Q: The target is the globin domain of Dictyostelium discoideum flavohemoprotein B: MLSQKSIQIIKSTVPLLEKYGVEITSLFYKNMFEAQPQFLNIFNHSNQRNQKQPVALANTILQSAIHIEKLNEINLMPIVHKHVALGITPEMYPIVGAHLLGAMKTVMQDEATPEIMAAWTEAYRAVAQAFMDAEE

The starting nanobody, numbered sequentially along its chain, is: EVQLVESGGGVVQPGGSLRLSCAASGFDFDISSMEWVRQAPGKGPEWVSSISGFGDLILYADSVKGRFTISRDNSKNTLYLQMNSLRPEDTALYYCARGPNGYYGGRSAGSEYSSQGTLVTVSS

A model of the two together, with the target as the first chain:
Amino acid sequence: MLSQKSIQIIKSTVPLLEKYGVEITSLFYKNMFEAQPQFLNIFNHSNQRNQKQPVALANTILQSAIHIEKLNEINLMPIVHKHVALGITPEMYPIVGAHLLGAMKTVMQDEATPEIMAAWTEAYRAVAQAFMDAEE
Amino acid sequence: EVQLVESGGGVVQPGGSLRLSCAASGFDFDISSMEWVRQAPGKGPEWVSSISGFGDLILYADSVKGRFTISRDNSKNTLYLQMNSLRPEDTALYYCARGPNGYYGGRSAGSEYSSQGTLVTVSS
């Protein structure tokens, strides 16, 4: 469950996500596949070759930030079923999170304040934990 | 160019149902978050529901949760809103929109609304 402080900080990042979102997600995929080449087979099942995955993820992150106060009301099971069908395992969520949050810090530089990074880390951990619990 | 064409509105009694459709063209529908927005007479726009490009992240305004269902068919580039248990306060012009997307002229750009909407009137 996200704190009210984190909700407000995440909402405040909407302009930064509009500006940097695709850069963040592009760097995320680049770094993740360089470190974990085996993930290419998992993440290319539905959107391969068209270079659309960073844009799709950036749009989802932006939508999530705008409506972050509703995060705990989401029915996760369709997403969980899709992740399991793609071969995503619980052990992958911390790895994916580290690359995503790292890309956010790298791209935003000084605009990624400690408060912003803490709020997004809290949000990612809450969502990832819910997915890991549902996959059990 | 972006085109959004809504249909399915009409006059219904309270408790009735309607299904709205939004035909989309001119952009990559599969990766775009889509939204329904409504505007009651004399009021400002009210967000109703959002759905992610792949259809697995779905959000509703509290006023419609449990009564409305958003869905999409990416093979037909079409967005839907199933509206059940309609109430007089649901009376509004309903229009679809590309969701909040800073790179492709999302909700912050006025020119992103290219639709006329479809009117829903709920009255006894």

A: Every structure and outcome here is a computed prediction, not a measurement, and real binding may differ.

Q: I'm curious whether the binder replacement S32→Y leaves the target bound more firmly.

A: Yes, more firmly in the prediction, and this becomes the working design. Serine and tyrosine both only graze target N59, so the benefit may be indirect: binder L57 gains packing and a backbone hydrogen bond with target Q63, while binder P100 trades target I66 for N59.

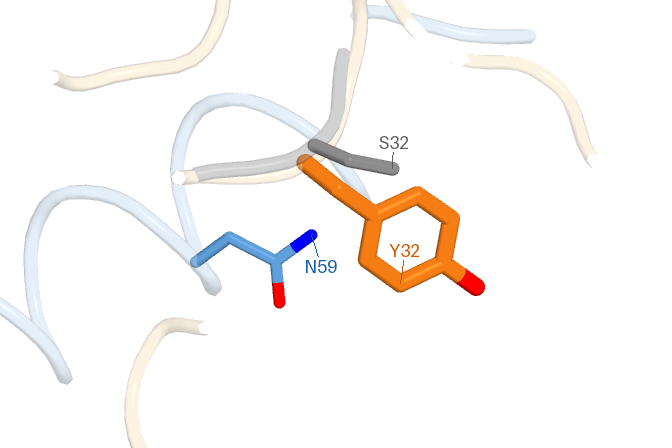
S32→Y beside target N59, with the old side chain gray, the new one orange and target residues blue. Here and below, any dashes link polar atoms that lie close in one sampled model; the text goes by what most predictions agree on, which may be fewer bonds.

Q: Is binding impaired by I31→Y, F54→Y, L59→A and R107→E together?

A: Yes, severely, by prediction, and the binder cannot be placed reliably. In the working design, binder I31, F54 and L59 all rest against the target, and binder R107 forms a salt bridge with target E18. Reversing that charge could hurt, but no single replacement can be blamed.

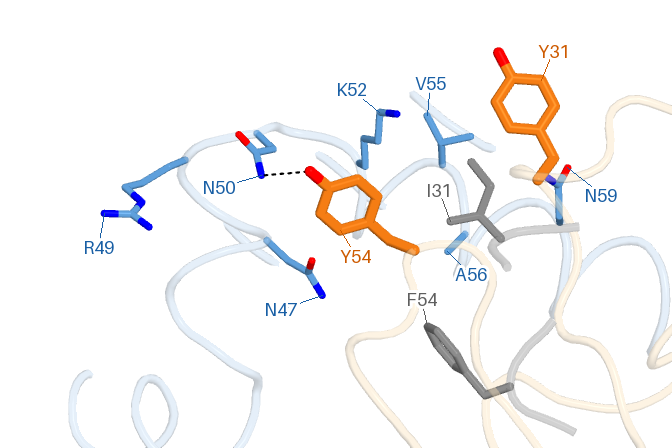
I31→Y and F54→Y with target N47, R49, N50, K52, V55, A56 and N59.

Q: Verdict on G53→P, N101→G, Y104→R and S108→Y?

A: Beneficial for predicted binding, and all four join the working design. Binder P53 now rests on target A56, and binder S52 gains a backbone hydrogen bond with target Q63. Binder position 101 loses its hydrogen bond to target E18, positions 101 and 104 loosen against target I66, and 108 makes no lasting contact. The credit belongs to the group.

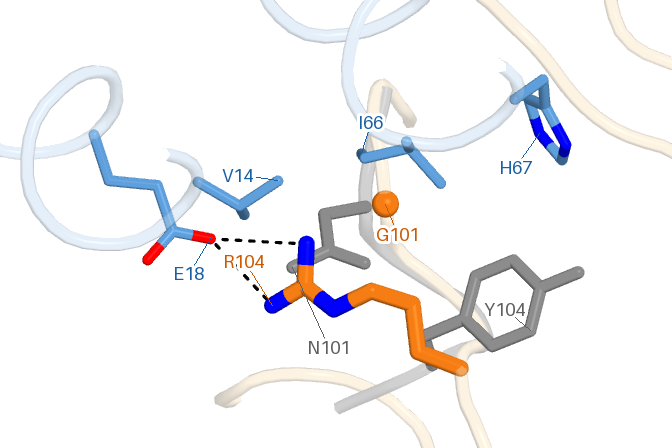
N101→G and Y104→R with target V14, E18, I66 and H67.

Q: If A109→G were the only difference from the working design, would binding remain the same?

A: Yes, it is expected to stay about the same, so alanine remains. Neither residue steadily touches the target.

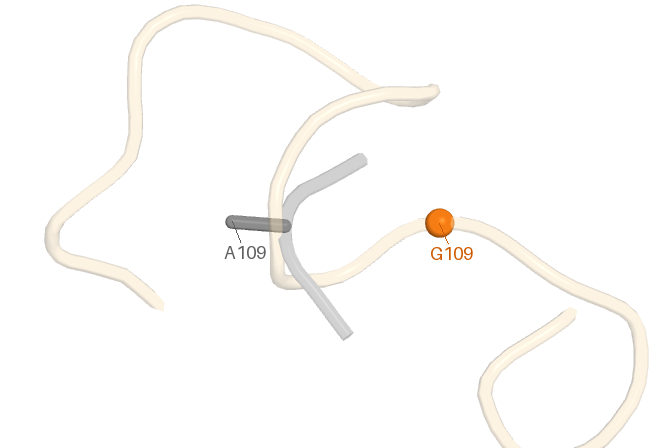
A109→G, with the old binder laid onto the new pose and no target residue close enough to draw.

Q: Explain whether the variant with S33→N, S50→T, L59→K and P100→I gains or loses affinity.

A: It loses a great deal of predicted affinity and has no dependable binding orientation. All four original binder residues touch target Q63, with S33 hydrogen-bonding to it. Disturbing that cluster all at once is a plausible cause.

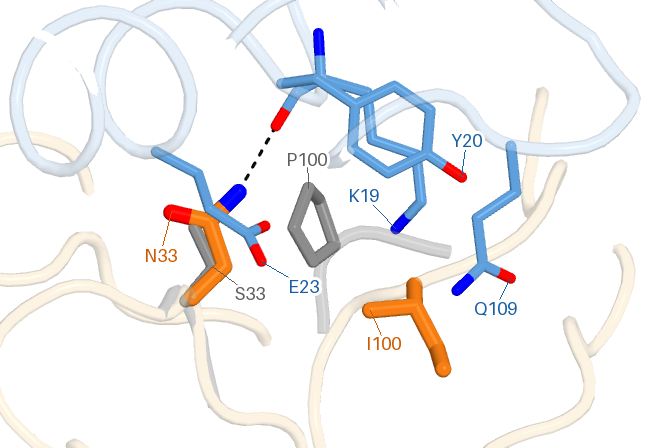
P100→I and S33→N with target K19, Y20, E23 and Q109, the old binder laid onto the new pose.

Q: Does Y32→Q hold the target more firmly than the working design does?

A: No, about as firmly in the model, and tyrosine stays. Glutamine likewise just brushes target N59. Binder S33 and F54 gain hydrogen bonds, perhaps offsetting the packing that binder P100 loses on target N59 and Q63.

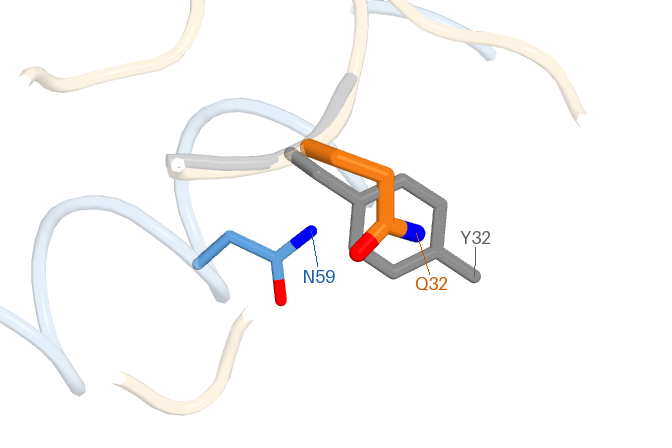
Y32→Q beside target N59.

Q: Is binding impaired by I31→H, S50→Y, P53→L and R104→K?

A: Yes, the predicted loss is large, and where the binder sits becomes uncertain. In the working design, binder I31 lies against target K52 and V55, binder S50 against target Q63, and binder P53 against target A56. Bulkier residues may crowd these sites, though the effects of the four replacements cannot be separated.

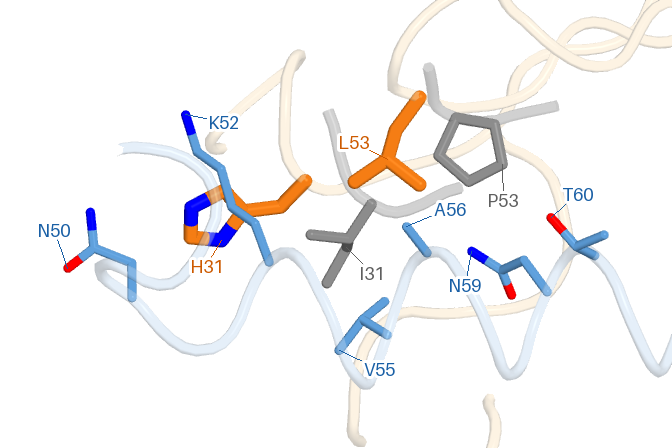
I31→H and P53→L with target N50, K52, V55, A56, N59 and T60.

Q: Verdict on Y32→H?

A: Probably detrimental to predicted binding, and tyrosine is kept. Histidine touches target N59 as lightly as tyrosine does, so its own contacts do not explain the result. Binder S52 and P53 settle against target T60, while binder S50 and D56 lose their packing on target Q63 and I79, respectively.

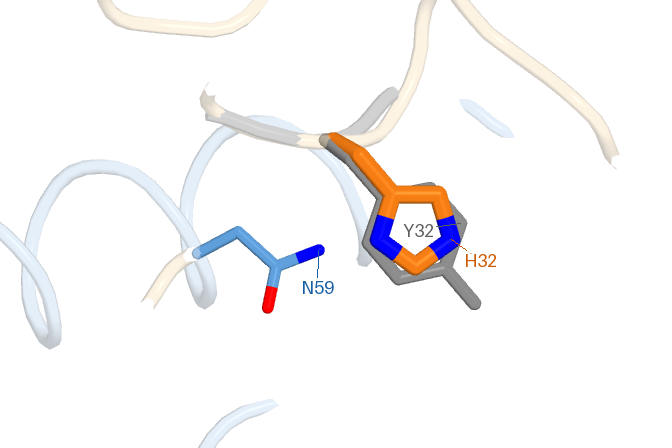
Y32→H beside target N59.

Q: If Y32→S were the only difference from the working design, would binding remain the same?

A: No, it is predicted to decrease, in agreement with the first trial. Serine still skims target N59, but binder L57 stops packing against target Q63, and binder D28 loses its salt bridge to target K52. Position 32 may influence how its neighbours sit, and glutamine's result suggests that a ring is unnecessary.

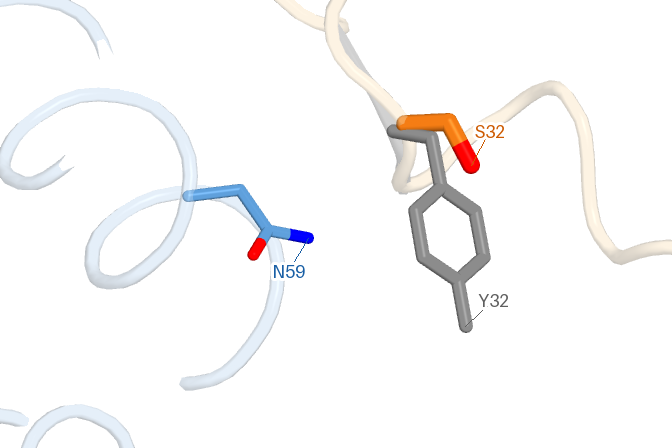
Y32→S beside target N59.

Q: Explain whether P100→R gains or loses affinity.

A: It loses predicted affinity. Proline lies against target N59, L62 and Q63, whereas arginine reaches target I66 and forms a salt bridge with E18. That apparently fails to repay the losses, which include binder L57's backbone hydrogen bond with target Q63.

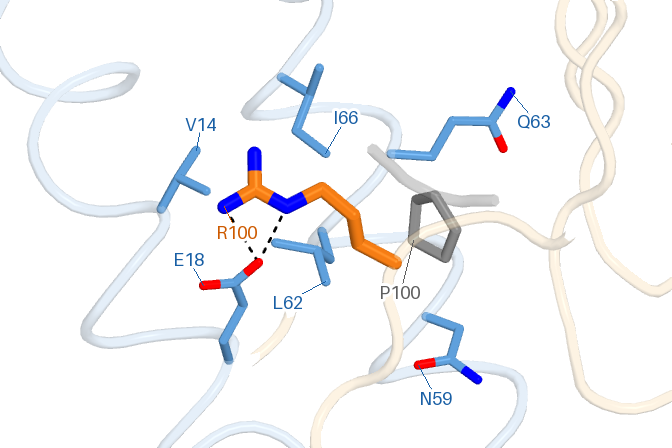
P100→R with target V14, E18, N59, L62, Q63 and I66.

Q: I'd like to know whether L59→E leaves the target bound more firmly.

A: No, less firmly in the model. Glutamate keeps leucine's contacts with target H67 and I74 and hydrogen-bonds to Q63, but binder L57 and P100 lose their packing on that glutamine. Placing a charge beside the target's nonpolar I74 may also be costly.

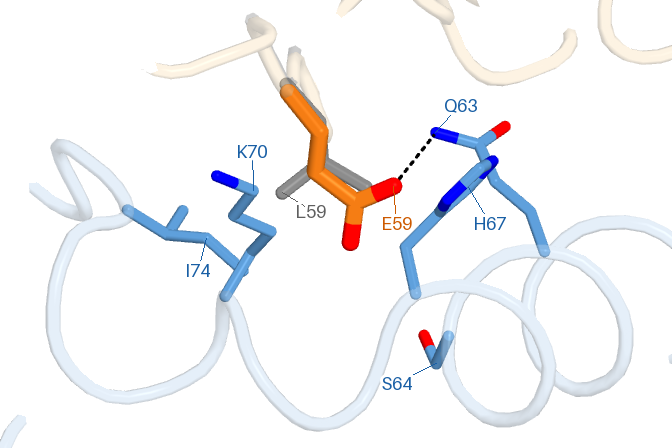
L59→E with target Q63, S64, H67, K70 and I74.

Q: Is binding impaired by I31→D, S33→N, R104→Y and S111→F?

A: Yes, it is predicted to fall sharply. Binder D31 keeps the backbone hydrogen bond to target N59 but loses isoleucine's packing on target K52. Binder N33 hydrogen-bonds to the backbone of target N59 instead of to Q63, binder Y104 meets target V14, and binder position 111 stays out of steady contact. Individual contributions are unresolved.

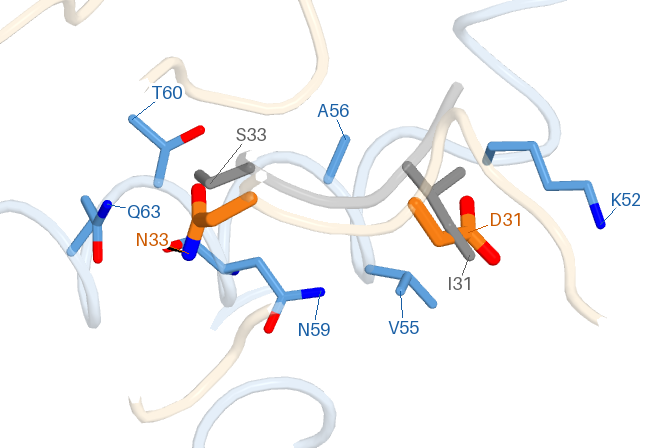
I31→D and S33→N with target K52, V55, A56, N59, T60 and Q63.

Q: Verdict on D30→Q?

A: Detrimental, as computed. Aspartate's salt bridge with target K52 gives way to a hydrogen bond with target R49. A neutral amide seems a poor substitute for that charge pair.

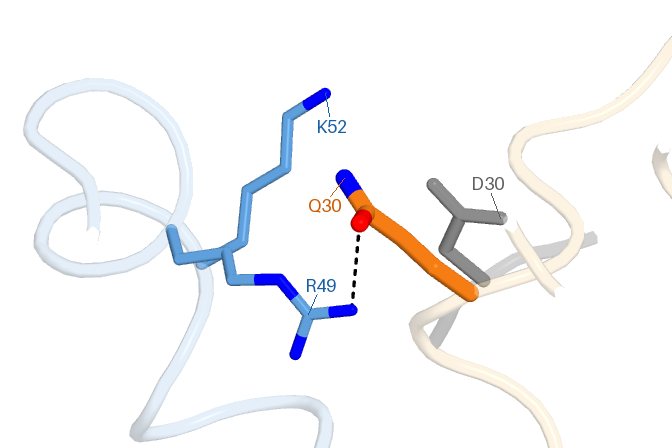
D30→Q with target R49 and K52.

Q: With P100→S alone, would binding remain the same?

A: Yes, roughly, by prediction, and proline stays. Serine touches target I66 instead of N59, L62 and Q63, while binder E35 and S50 gain hydrogen bonds to target H67, which may compensate. Proline's ring therefore appears dispensable.

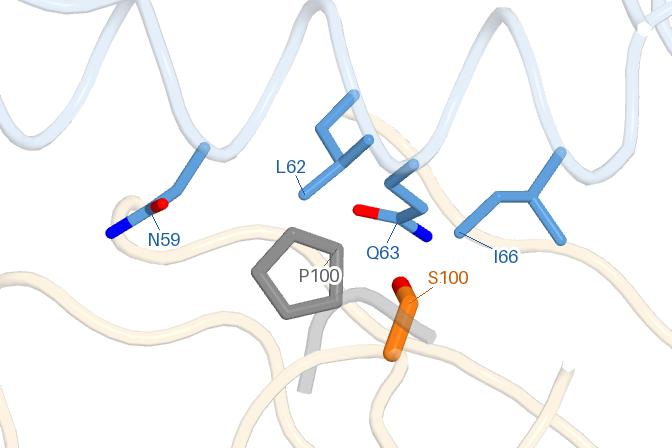
P100→S with target N59, L62, Q63 and I66.

Q: Does the D56→W variant gain or lose affinity?

A: Neither; predicted affinity is about conserved, and aspartate stays. Tryptophan gives up the salt bridge with target K82 but lies against both that lysine and target I79, so broad packing may stand in for charge pairing.

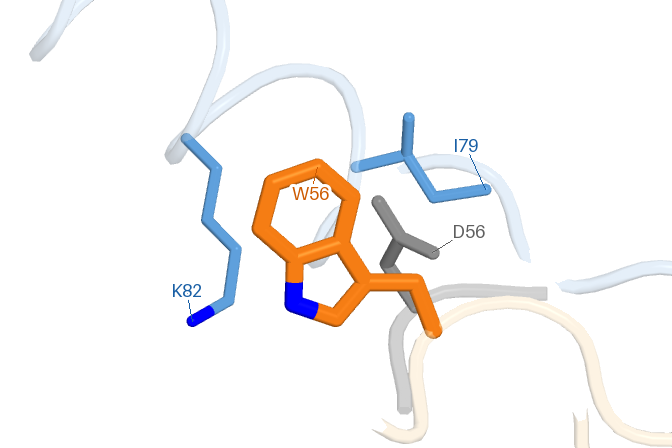
D56→W with target I79 and K82.

Q: Do I31→D, Y32→S, S33→N and P100→S together leave the target bound more firmly?

A: No, less firmly, according to the model. Binder position 31 again loses target K52, binder N33 hydrogen-bonds to the backbone of target N59, and binder S100 makes only glancing contacts. Binder S52 and L57 lose their backbone hydrogen bonds with target Q63. Y32→S is predicted to be unfavorable alone, so it may contribute.

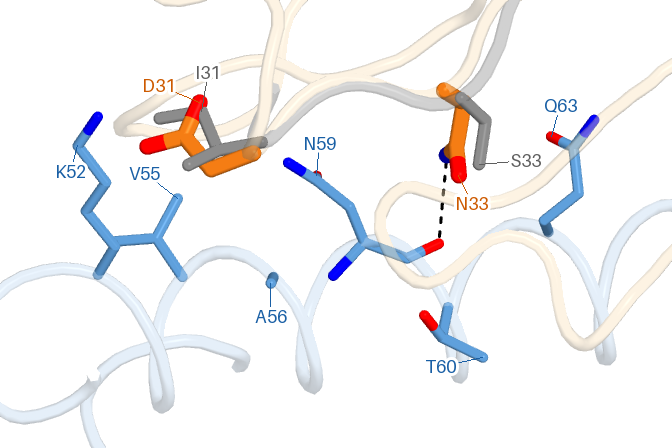
I31→D and S33→N with target K52, V55, A56, N59, T60 and Q63.

Q: Is binding impaired by F54→D?

A: Not at all; predicted binding is enhanced, and the replacement enters the working design. Phenylalanine rests on target A56, whereas aspartate just reaches target K82, and binder L59 shifts from target Q63 to K70. Attraction to K82's positive charge may help, but so faint a contact does not settle the reason.

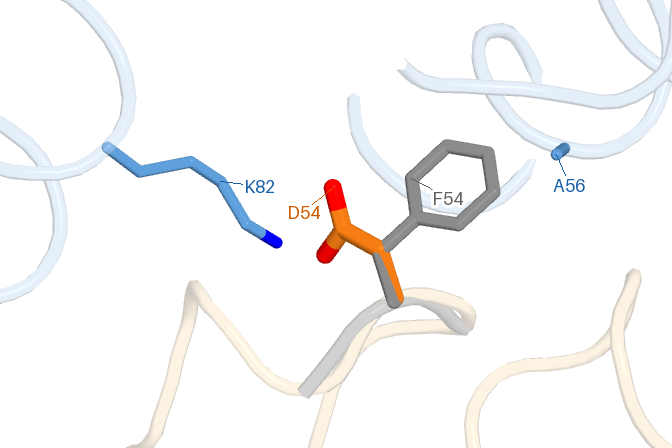
F54→D with target A56 and K82.

Q: Verdict on G102→N, Y103→F, A109→G and E112→D?

A: Neutral in the prediction, so none is kept. The original residues make no steady contact; now binder N102 meets target V14 and binder F103 grazes target I66. A salt bridge forms between binder D54 and target K82, while one between binder R104 and target E18 disappears, perhaps cancelling the gain.

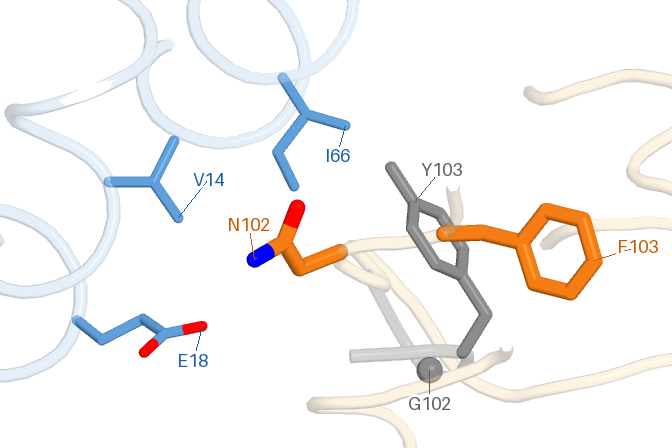
G102→N and Y103→F with target V14, E18 and I66, the old binder laid onto the new pose.

Q: Which design ranks best overall?

A: The one carrying S32→Y, G53→P, F54→D, N101→G, Y104→R and S108→Y. Its interface is confidently modelled, and it is predicted to bind far better than the start: EVQLVESGGGVVQPGGSLRLSCAASGFDFDIYSMEWVRQAPGKGPEWVSSISPDGDLILYADSVKGRFTISRDNSKNTLYLQMNSLRPEDTALYYCARGPGGYRGGRYAGSEYSSQGTLVTVSS

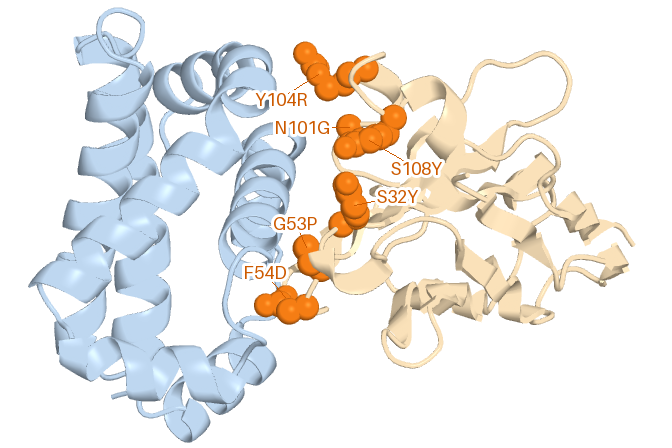
The final complex, with the target pale blue, the binder pale orange and side chains that differ from the start as orange spheres.

Q: What does this target want from a binder?

A: The predictions favor a close fit around target Q63, using small polar residues at binder 33, 50 and 52 and the backbone of binder L57. Nonpolar side chains flank this center: binder I31 and P53 near target A56, and binder W47, L57 and L59 across target H67, K70 and I74. Charges pair around it, with binder D28, D56 and D62 meeting target K52, K82 and K70, and binder K65 and R104 meeting target E73 and E18.

On the binder, the predictions also favor aspartate at 30 and 54, tyrosine or glutamine at 32, and proline or serine at 100, with tryptophan tolerated at 56. They argue against glutamine at 30, serine and probably histidine at 32, glutamate at 59, arginine at 100, and changing several of the closely packed residues at once.